# Nanobody mutants against a Bacillales AraC effector-binding domain

The starting design is a nanobody modelled against an AraC effector-binding domain-containing protein from Bacillales. Every structure here is a prediction, and every binding outcome is inferred from those structures, with nothing measured.

Target sequence: MMNPTIVKLDEMRVAGLHIRTTNEAEGGPNGKIGGLWQRYYQEEHPIKTPHQKEPGVVLGVYSDYDSDETGEYSLLVGTVVEKNGELPAEVTVKTLPASTYAVFTTRVGPMVEVVMEAWAKVWEWSHQPGNKRTFTGDFERYDGVRCADPNNAQVDLYIAIAEE

Starting nanobody: QVQLQESGGGLVQSGGSLRLSCAASRNVYSFMELGWYRQAPGNQRELVASIIFNGGISYVDSVKGRFTISRDIAENTVYLQMNSLNPEDTAVYYCKGVVRRRDPLTDYWGKGTQVTVSS

Predicted complex (target, then binder):
């Protein structure tokens, strides 16, 4: 098990497209997550979103958890935007509070595979005694350099944890 | 449950073509990844072709220029067009769909379709 790197981040505004779903729904015929990701790219949000703080960076943000794996949760696919700036009505803004994160970096490989593999490691890590997860907002970070080749991508998972 | 059903396999002479189909029980644009894998006897299952959520397409080197993956929303089907087949392409071909959930791994696999290329 890889040991994550601990980082502290200031408050972030993330602008993008949003859904509310459950794991049960995502396993059935009407799952929404894949469509959300595809819509974000098809509607060209990585290019057209104004006021991007890190152009070319995409976040997949999991938040507003109702409970364990059986409850509802939110997913927002988007990018960090400047604090002040007018945004199109079609995007949703999620504010992630200043937080400490355990950062899990994937191996280099096929993008979807390495991200899913890393989440399995996060799950194992989070079920160890003394786990500090706060469930206050977790995200995947896709930068343009390391994710340019979908067969040789590397992604960071930011898992919110308690500070001492 | 997500279901994937392959069809279109069979026997073909070297140099020939086949088109494999994979009918999905949910919208083909709702997967994080759709792809084709193959397994010859005594070998590990290997990626042949995939398409992912951002439109990225990948092929294993041995099929580049010969195979084409595509999706058809109206038929709710992912295809693998296989041209210039050679005996080394002989394998069971599997359709794979990857669904994103908050849990670890959710992969769905078809039962496979046999492709046999004679010399």
């Amino acid at each position: 098990m890889m040991n994550p790197t601990i980082v502290k981040l200031d408050e972030m505004r993330v602008a993008g497209l949003h859904i509310r779903t459950t794991n049960e729904a995502e396993g059935g015929p009407n799952g929404k997550i894949g469509g959300l990701w595809q819509r974000y790219y098809q509607e060209e949000h990585p290019i057209k979103t104004p006021h991007q703080k890190e152009p070319g960076v995409v976040l997949g943000v999991y938040s507003d958890y109702d409970s364990d794996e059986t409850g509802e949760y939110s997913l927002l696919v988007g990018t960090v935007v400047e604090k002040n700036g007018e945004l199109p009505a079609e995007v949703t803004v999620k504010t992630l509070p200043a937080s400490t994160y355990a950062v899990f970096t994937t191996r280099v490989g096929p993008m979807v595979e390495v991200v899913m593999e890393a989440w399995a490691k996060v799950w194992e890590w989070s079920h160890q005694p003394g786990n500090k997860r706060t469930f206050t907002g977790d995200f995947e970070r896709y930068d343009g350099v390391r994710c340019a080749d979908p067969n040789n991508a590397q992604v960071d998972l930011y898992i919110a944890i308690a500070e001492e | 449950q997500v279901q994937l059903q392959e069809s279109g396999g069979g026997l073909v002479q070297s140099g020939g073509s086949l088109r494999l189909s994979c009918a999905a029980s949910r919208n083909v644009y709702s997967f994080m990844e759709l792809g084709w894998y193959r397994q010859a006897p005594g070998n590990q299952r290997e990626l042949v072709a995939s398409i992912i959520f951002n439109g990225g397409i990948s092929y294993v080197d041995s099929v580049k220029g010969r195979f084409t993956i595509s999706r058809d929303i109206a038929e709710n089907t992912v295809y693998l067009q296989m041209n210039s087949l050679n005996p080394e392409d002989t394998a069971v071909y599997y359709c794979k769909g990857v669904v994103r959930r908050r849990d670890p791994l959710t992969d769905y696999w078809g039962k496979g379709t046999q492709v046999t290329v004679s010399s």

Numbering runs sequentially along each chain, with no antibody scheme. Residues belong to the nanobody unless labelled as the target's.

All three binding loops meet the target. CDR1 lies along the stretch from target E26 to Q38, and framework R71 also hydrogen bonds to target Q38. CDR2 rests against target W37, Y41, M111 and V112. CDR3 covers target M116 and reaches target N23, Y62 and Y73. This design is the first running best.

## Contacts across the three loops

The first mutant combines V28I, S30A and F31L in CDR1. V28 grazes target Q38, S30 skims target G31, G34 and G35, and the F31 backbone hydrogen bonds to target Q38. Predicted binding is much weaker, and the nanobody has no reliable placement. These conservative mutations may disturb the loop's shape, but their effects cannot be separated.

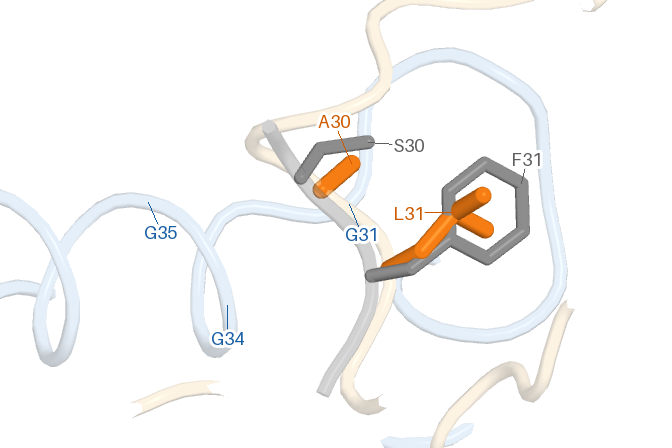
S30A and F31L beside target G31, G34 and G35, with old side chains in gray, new ones in orange and target residues in blue. Here and below, any dashes link polar atoms that lie close in one sampled model; the text goes by what most predictions agree on, which may be fewer bonds.

Y29F, E33D and R102P come next. Y29 contacts target Q38, E33 leans on target V112, and R102 lies against target Y65, E69 and Y73 while its backbone bonds to target N23 and Y73. The modelled interaction gets far weaker, with no trustworthy pose. Proline lacks a backbone NH and restricts loop geometry, a plausible cost, although the other mutations may contribute.

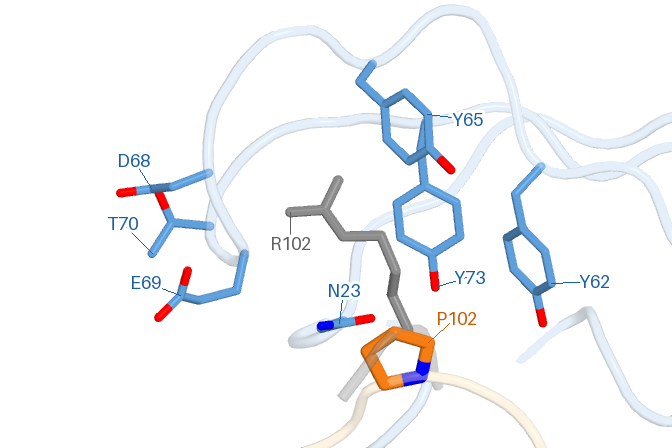
R102P laid onto the earlier design's pose, near target N23, Y65, E69 and Y73.

F53L alone changes the CDR2 ring that sits among target W37, Y41, M111 and V112. Predicted affinity is much lower, and no convincing complex forms. Leucine is still hydrophobic, so this patch probably calls for the size and flat face of phenylalanine as well.

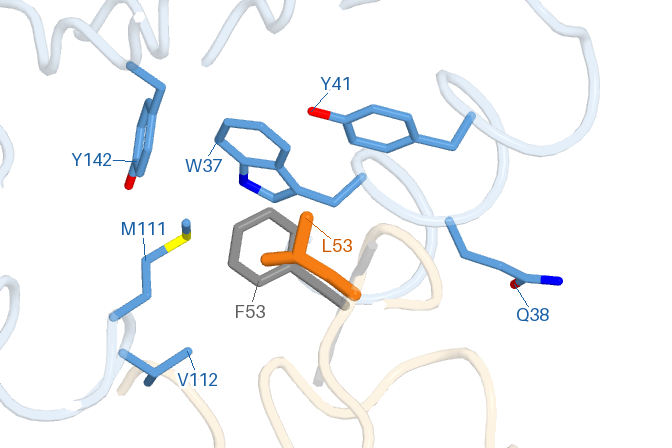
F53L among target W37, Y41, M111 and V112.

Another mutant joins I52L, F53Y and Y108R. I52 shares target M111 and V112 with F53, while Y108 only brushes target G27. This is a far poorer predicted binder, and its position is uncertain. Burying a tyrosine hydroxyl in the hydrophobic patch could be costly, but that mutation is not isolated here.

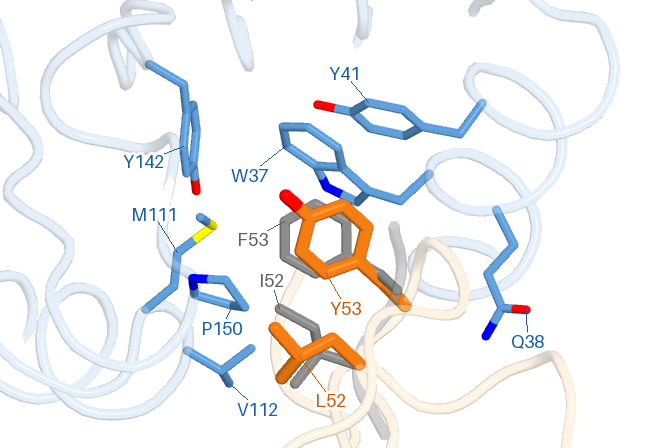
F53Y and I52L overlaid on the earlier pose, with target W37, Y41, M111 and V112.

I52Y puts an aromatic ring where isoleucine touches target M111 and V112. Predicted binding is weaker. Y52 meets target V112 and P150 but leaves target M111, and S58 loses its hydrogen bond to target N151, although Y108 gains one to the backbone of target G27. The larger side chain seems to fit this edge less well.

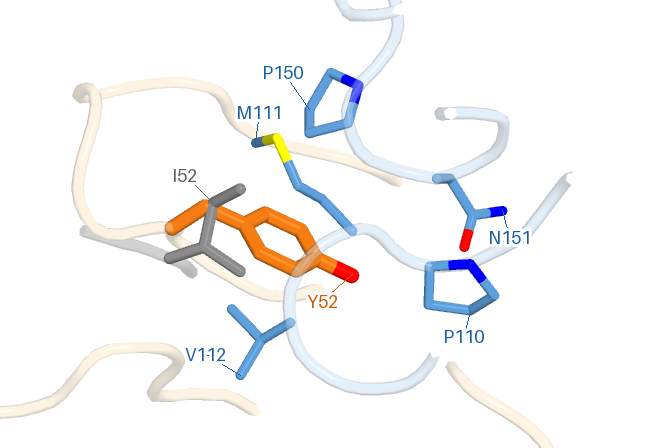
I52Y beside target M111, V112, P150 and N151.

R26L and R100K replace two arginines. R26 hydrogen bonds to the backbone of target E26 and G28. R100 contacts target I33, bonds to target Y62 and forms a salt bridge with target E140. Predicted affinity drops sharply, leaving no dependable pose. Leucine's side chain cannot donate hydrogen bonds, and lysine keeps the charge with a different geometry, so either could be responsible.

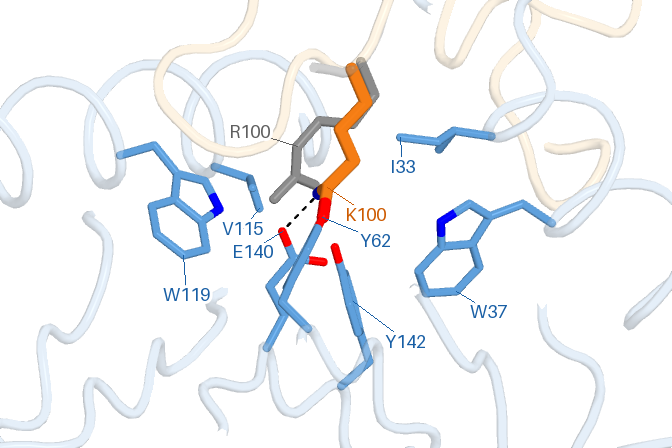
R100K with target I33, Y62 and E140.

F31Q changes a residue that bonds to target Q38 through its backbone. The modelled interaction gets much weaker, and the nanobody cannot be placed with confidence. Glutamine has the same backbone, so the contact does not explain the loss. The phenyl ring may instead support the fold of CDR1.

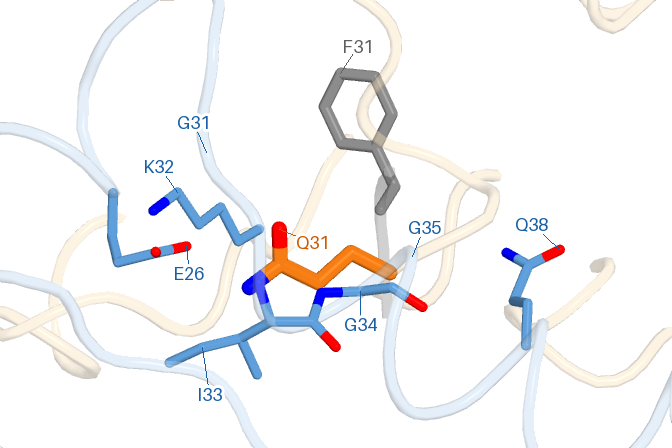
F31Q superimposed on the earlier pose, near target G34, G35 and Q38.

F53Y returns, now with N54L. F53 occupies the patch around target W37, and N54 rests on target Y41. The mutant is a poorer predicted binder, with no well-defined pose. The added hydroxyl may be unwelcome, or the CDR2 turn may depend on asparagine, which adopts backbone angles that leucine disfavors.

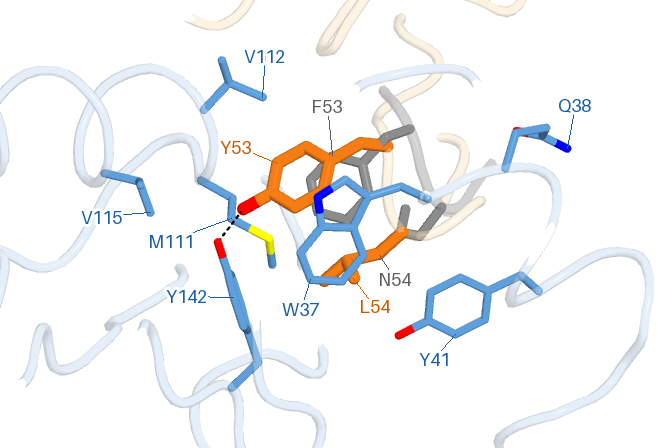
F53Y and N54L beside target W37, Y41, M111 and Y142.

S30R, N54Y and Y108R alter one residue in each loop. S30 lies close to target G34 and G35, N54 touches target Y41, and Y108 grazes target G27. Predicted binding is far weaker, and no reliable contacts can be read. Larger side chains at 30 and 54 might crowd the target helix. The starting design remains the running best.

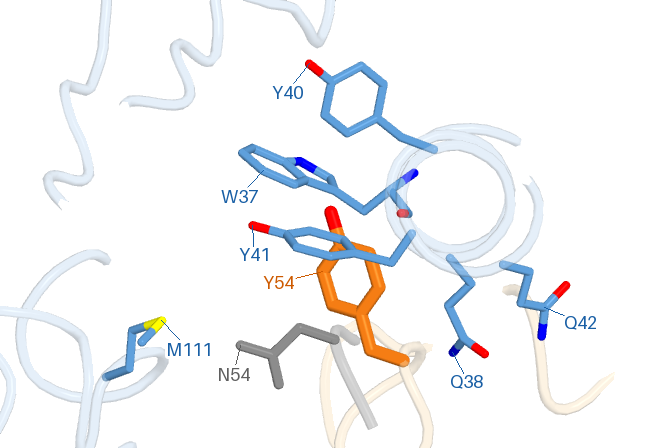
N54Y laid onto the earlier pose, with target Q38, Y41 and Q42.

## The CDR3 tip and the helix around target Q38

R101F and R102S change neighbors in CDR3. R101 touches target N23, and R102 stretches across target Y65, E69 and Y73. The modelled interaction gets stronger, and both mutations enter the running best. F101 spreads over target N23, E26 and G27. S102 keeps the backbone bonds to target N23 and Y73 and adds bonds to target N23 and the backbone of target E69. Nearby, D103 gains a salt bridge with target R133, and both R100 and D103 reach target W119. Replacing two of three consecutive arginines may let the loop settle closer, though neither mutation can take sole credit.

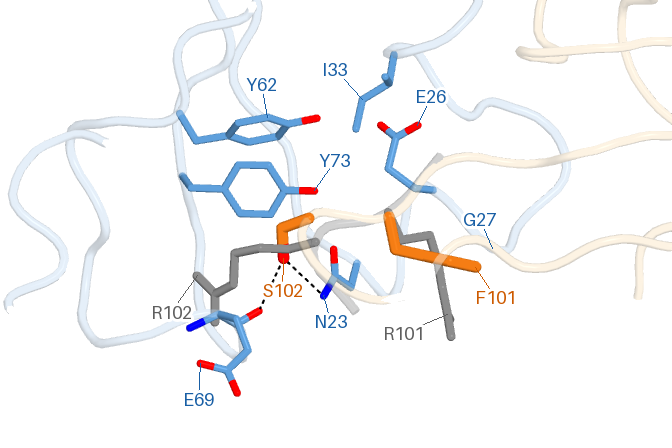
R101F and R102S with target N23, E26, G27, E69 and Y73.

On this background come Y29N and N54R. Y29 now lies against target Q38 and Q42 and shares a backbone bond with target G35, while N54 touches target Y41. Predicted affinity is much lower. N29 contacts only target Q38. R54 bonds to target Y41 and the backbone of target C147, but F53 loses its packing against target Y41. The new hydrogen bonds apparently do not repay the lost aromatic contacts.

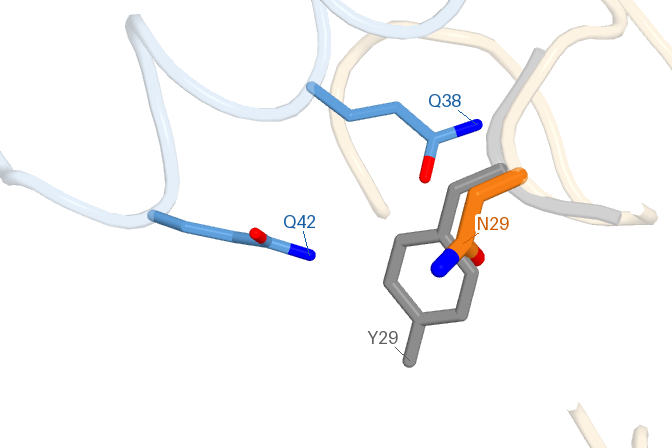
Y29N beside target Q38 and Q42.

F53I and G56H both fall in CDR2. F53 nestles among target W37, Y41, M111, V112 and Y142, and G56 just reaches target P150. The result is a much poorer predicted binder without a credible pose. This agrees with F53L in suggesting that an aliphatic side chain cannot replace the ring, though losing glycine could also strain the turn.

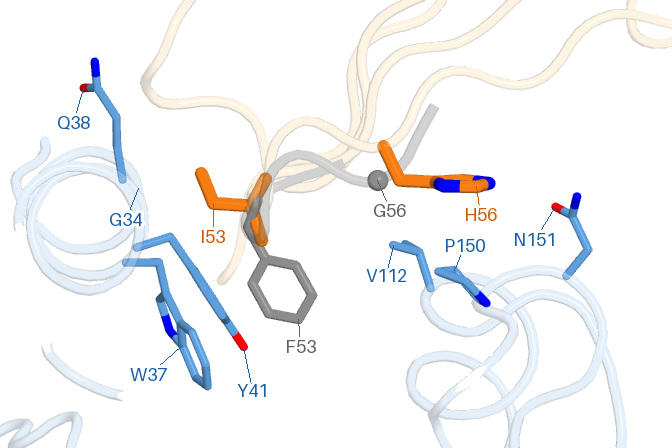
F53I and G56H with target W37, Y41, V112 and P150.

The next mutant carries E33Y, R100L and S102G. E33 touches target V112, R100 pairs with target E140, and S102 bonds to target N23, E69 and Y73. Predicted binding weakens greatly, and the pose shifts. Y33 still meets target V112, L100 moves to target N23 and E26, and G102 makes only glancing contact. F31, I52 and F53 each lose a contact too, so removing polar anchors from CDR3 may unsettle the whole interface.

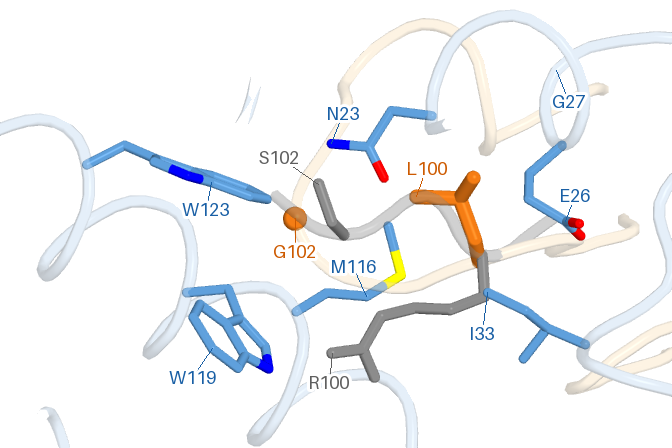
R100L and S102G with target N23, E26, M116 and W119.

R100H alone replaces the arginine that contacts target I33, Y62 and W119 and pairs with target E140. Predicted affinity is higher, and H100 joins F101 and S102 in the running best. The salt bridge disappears as H100 settles against target N23, E26 and I33. F101 moves from target N23 and E26 to target V112 and V115, and M32 gains target I33. The benefit probably comes from this rearrangement, which gives the phenyl ring a hydrophobic surface.

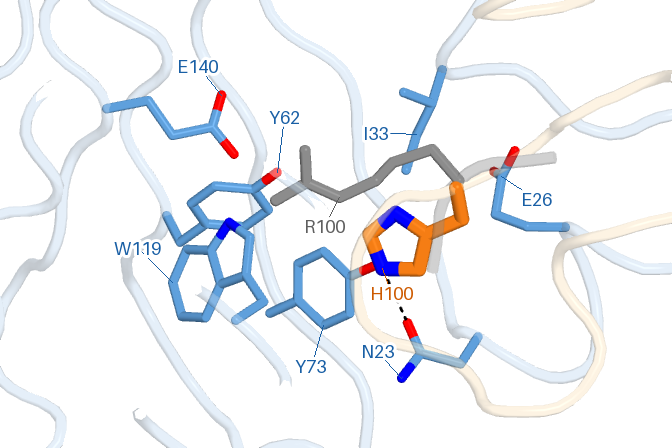
R100H among target N23, E26, I33, Y62 and E140.

## The helix around target V115 and the CDR1 edge

F101I, S102R and D107E are tried together. F101 contacts target V112, V115, M116, W119 and E140, S102 now rests on target W119, and D107 brushes target M116. The mutant is a better predicted binder, and all three mutations are carried forward. I101 keeps target V112, V115 and M116, while E107 stays peripheral. R102 lies against target Y62 and W119 and bonds to target Y65, despite the nearby positive charge of target R133. R26 also gains a bond to the backbone of target G31. Arginine's reach may suit the rearranged loop, but its contribution is not isolated.

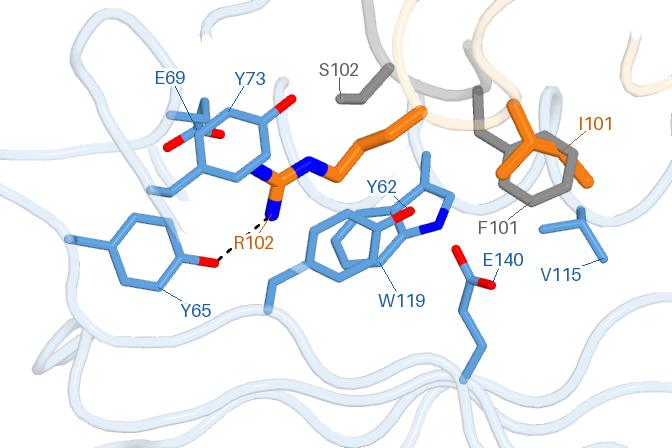
F101I and S102R with target Y62, Y65, V115 and W119.

Y29R, F31W and P104D follow. The Y29 side chain and F31 backbone both meet target Q38, and P104 lightly touches target M116. The modelled interaction gets far weaker, and the nanobody shifts. R29 makes a backbone bond to target Q38, W31 loses the one F31 made, and D104 has no stable contact. V98 and I101 both leave target M116. A reshaped CDR1 may be disturbing CDR3, or the new aspartate may do so directly.

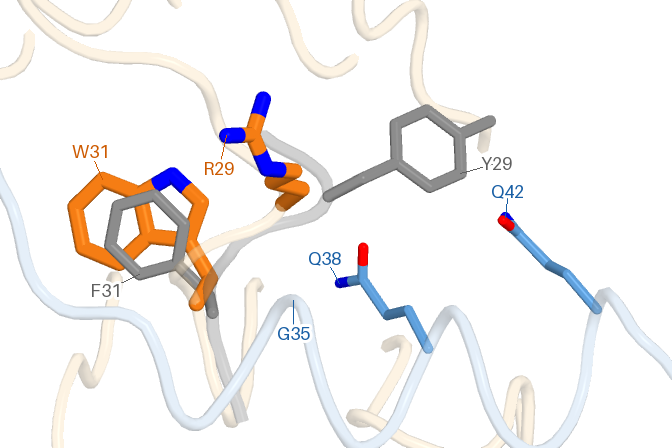
Y29R and F31W near target G35, Q38 and Q42.

V28I is paired with I101F. V28 has no consistent target contact, while I101 covers target V112, V115 and M116. Predicted affinity is essentially unchanged, so the running best stays. I28 grazes target Q38, and F101 keeps the same partners and adds target E140. Y29 gains target Q42, but H100 loses its bond to target N23 and its packing with target Y62. Gains and losses seem to cancel, with either hydrophobic residue acceptable at 101.

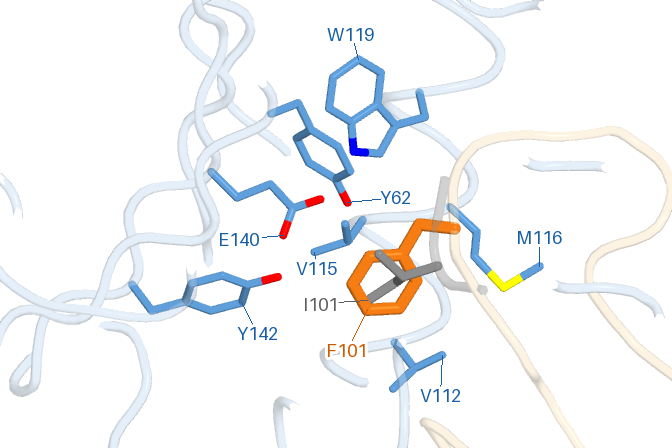
I101F beside target V112, V115, M116 and E140.

I101G removes the side chain lying on target V112, V115 and M116. Predicted binding is much weaker. Glycine only skims target V115, M116 and W119, and contacts gained by R26, Y29 and R102 do not compensate. Lost hydrophobic packing is the likely cause, perhaps along with a more flexible loop.

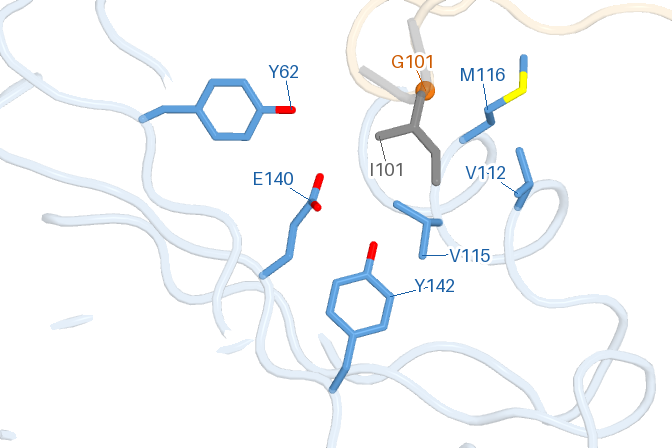
I101G beside target V112, V115 and M116.

## The whole interface

The best design overall comes from the F101I, S102R and D107E mutant. It differs from the start by R100H, R101I and D107E, since position 102 has returned to arginine. Its predicted binding is much stronger than that of the starting design, and its interface is modelled with confidence.

Final nanobody: QVQLQESGGGLVQSGGSLRLSCAASRNVYSFMELGWYRQAPGNQRELVASIIFNGGISYVDSVKGRFTISRDIAENTVYLQMNSLNPEDTAVYYCKGVVHIRDPLTEYWGKGTQVTVSS

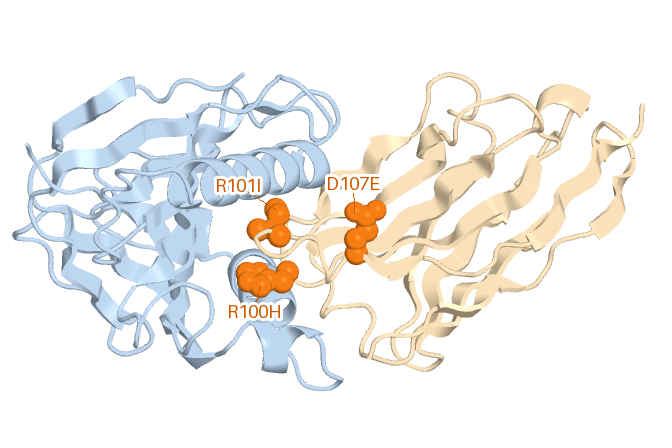
The final complex, with the target in pale blue, the nanobody in pale orange and side chains that differ from the start as orange spheres.

The predictions favor two hydrophobic anchors. One is phenylalanine at 53, against target W37, Y41, M111, V112 and Y142, supported by isoleucine at 52. The other is a substantial nonpolar side chain at 101, isoleucine or phenylalanine, on target V112, V115 and M116. Histidine at 100 is favored over the salt-bridging arginine in the background tested, and it ends up bonding to target N23 and Y73. With that loop arrangement, arginine at 102 reaches target Y62, Y65 and W119.

The predictions also favor keeping F31, whose backbone meets target Q38, and probably R26, Y29 and N54, although these three change only alongside other mutations. They argue against aliphatic residues or tyrosine at 53, tyrosine at 52, glutamine at 31 and glycine at 101, and against trading established aromatic packing for extra hydrogen bonds.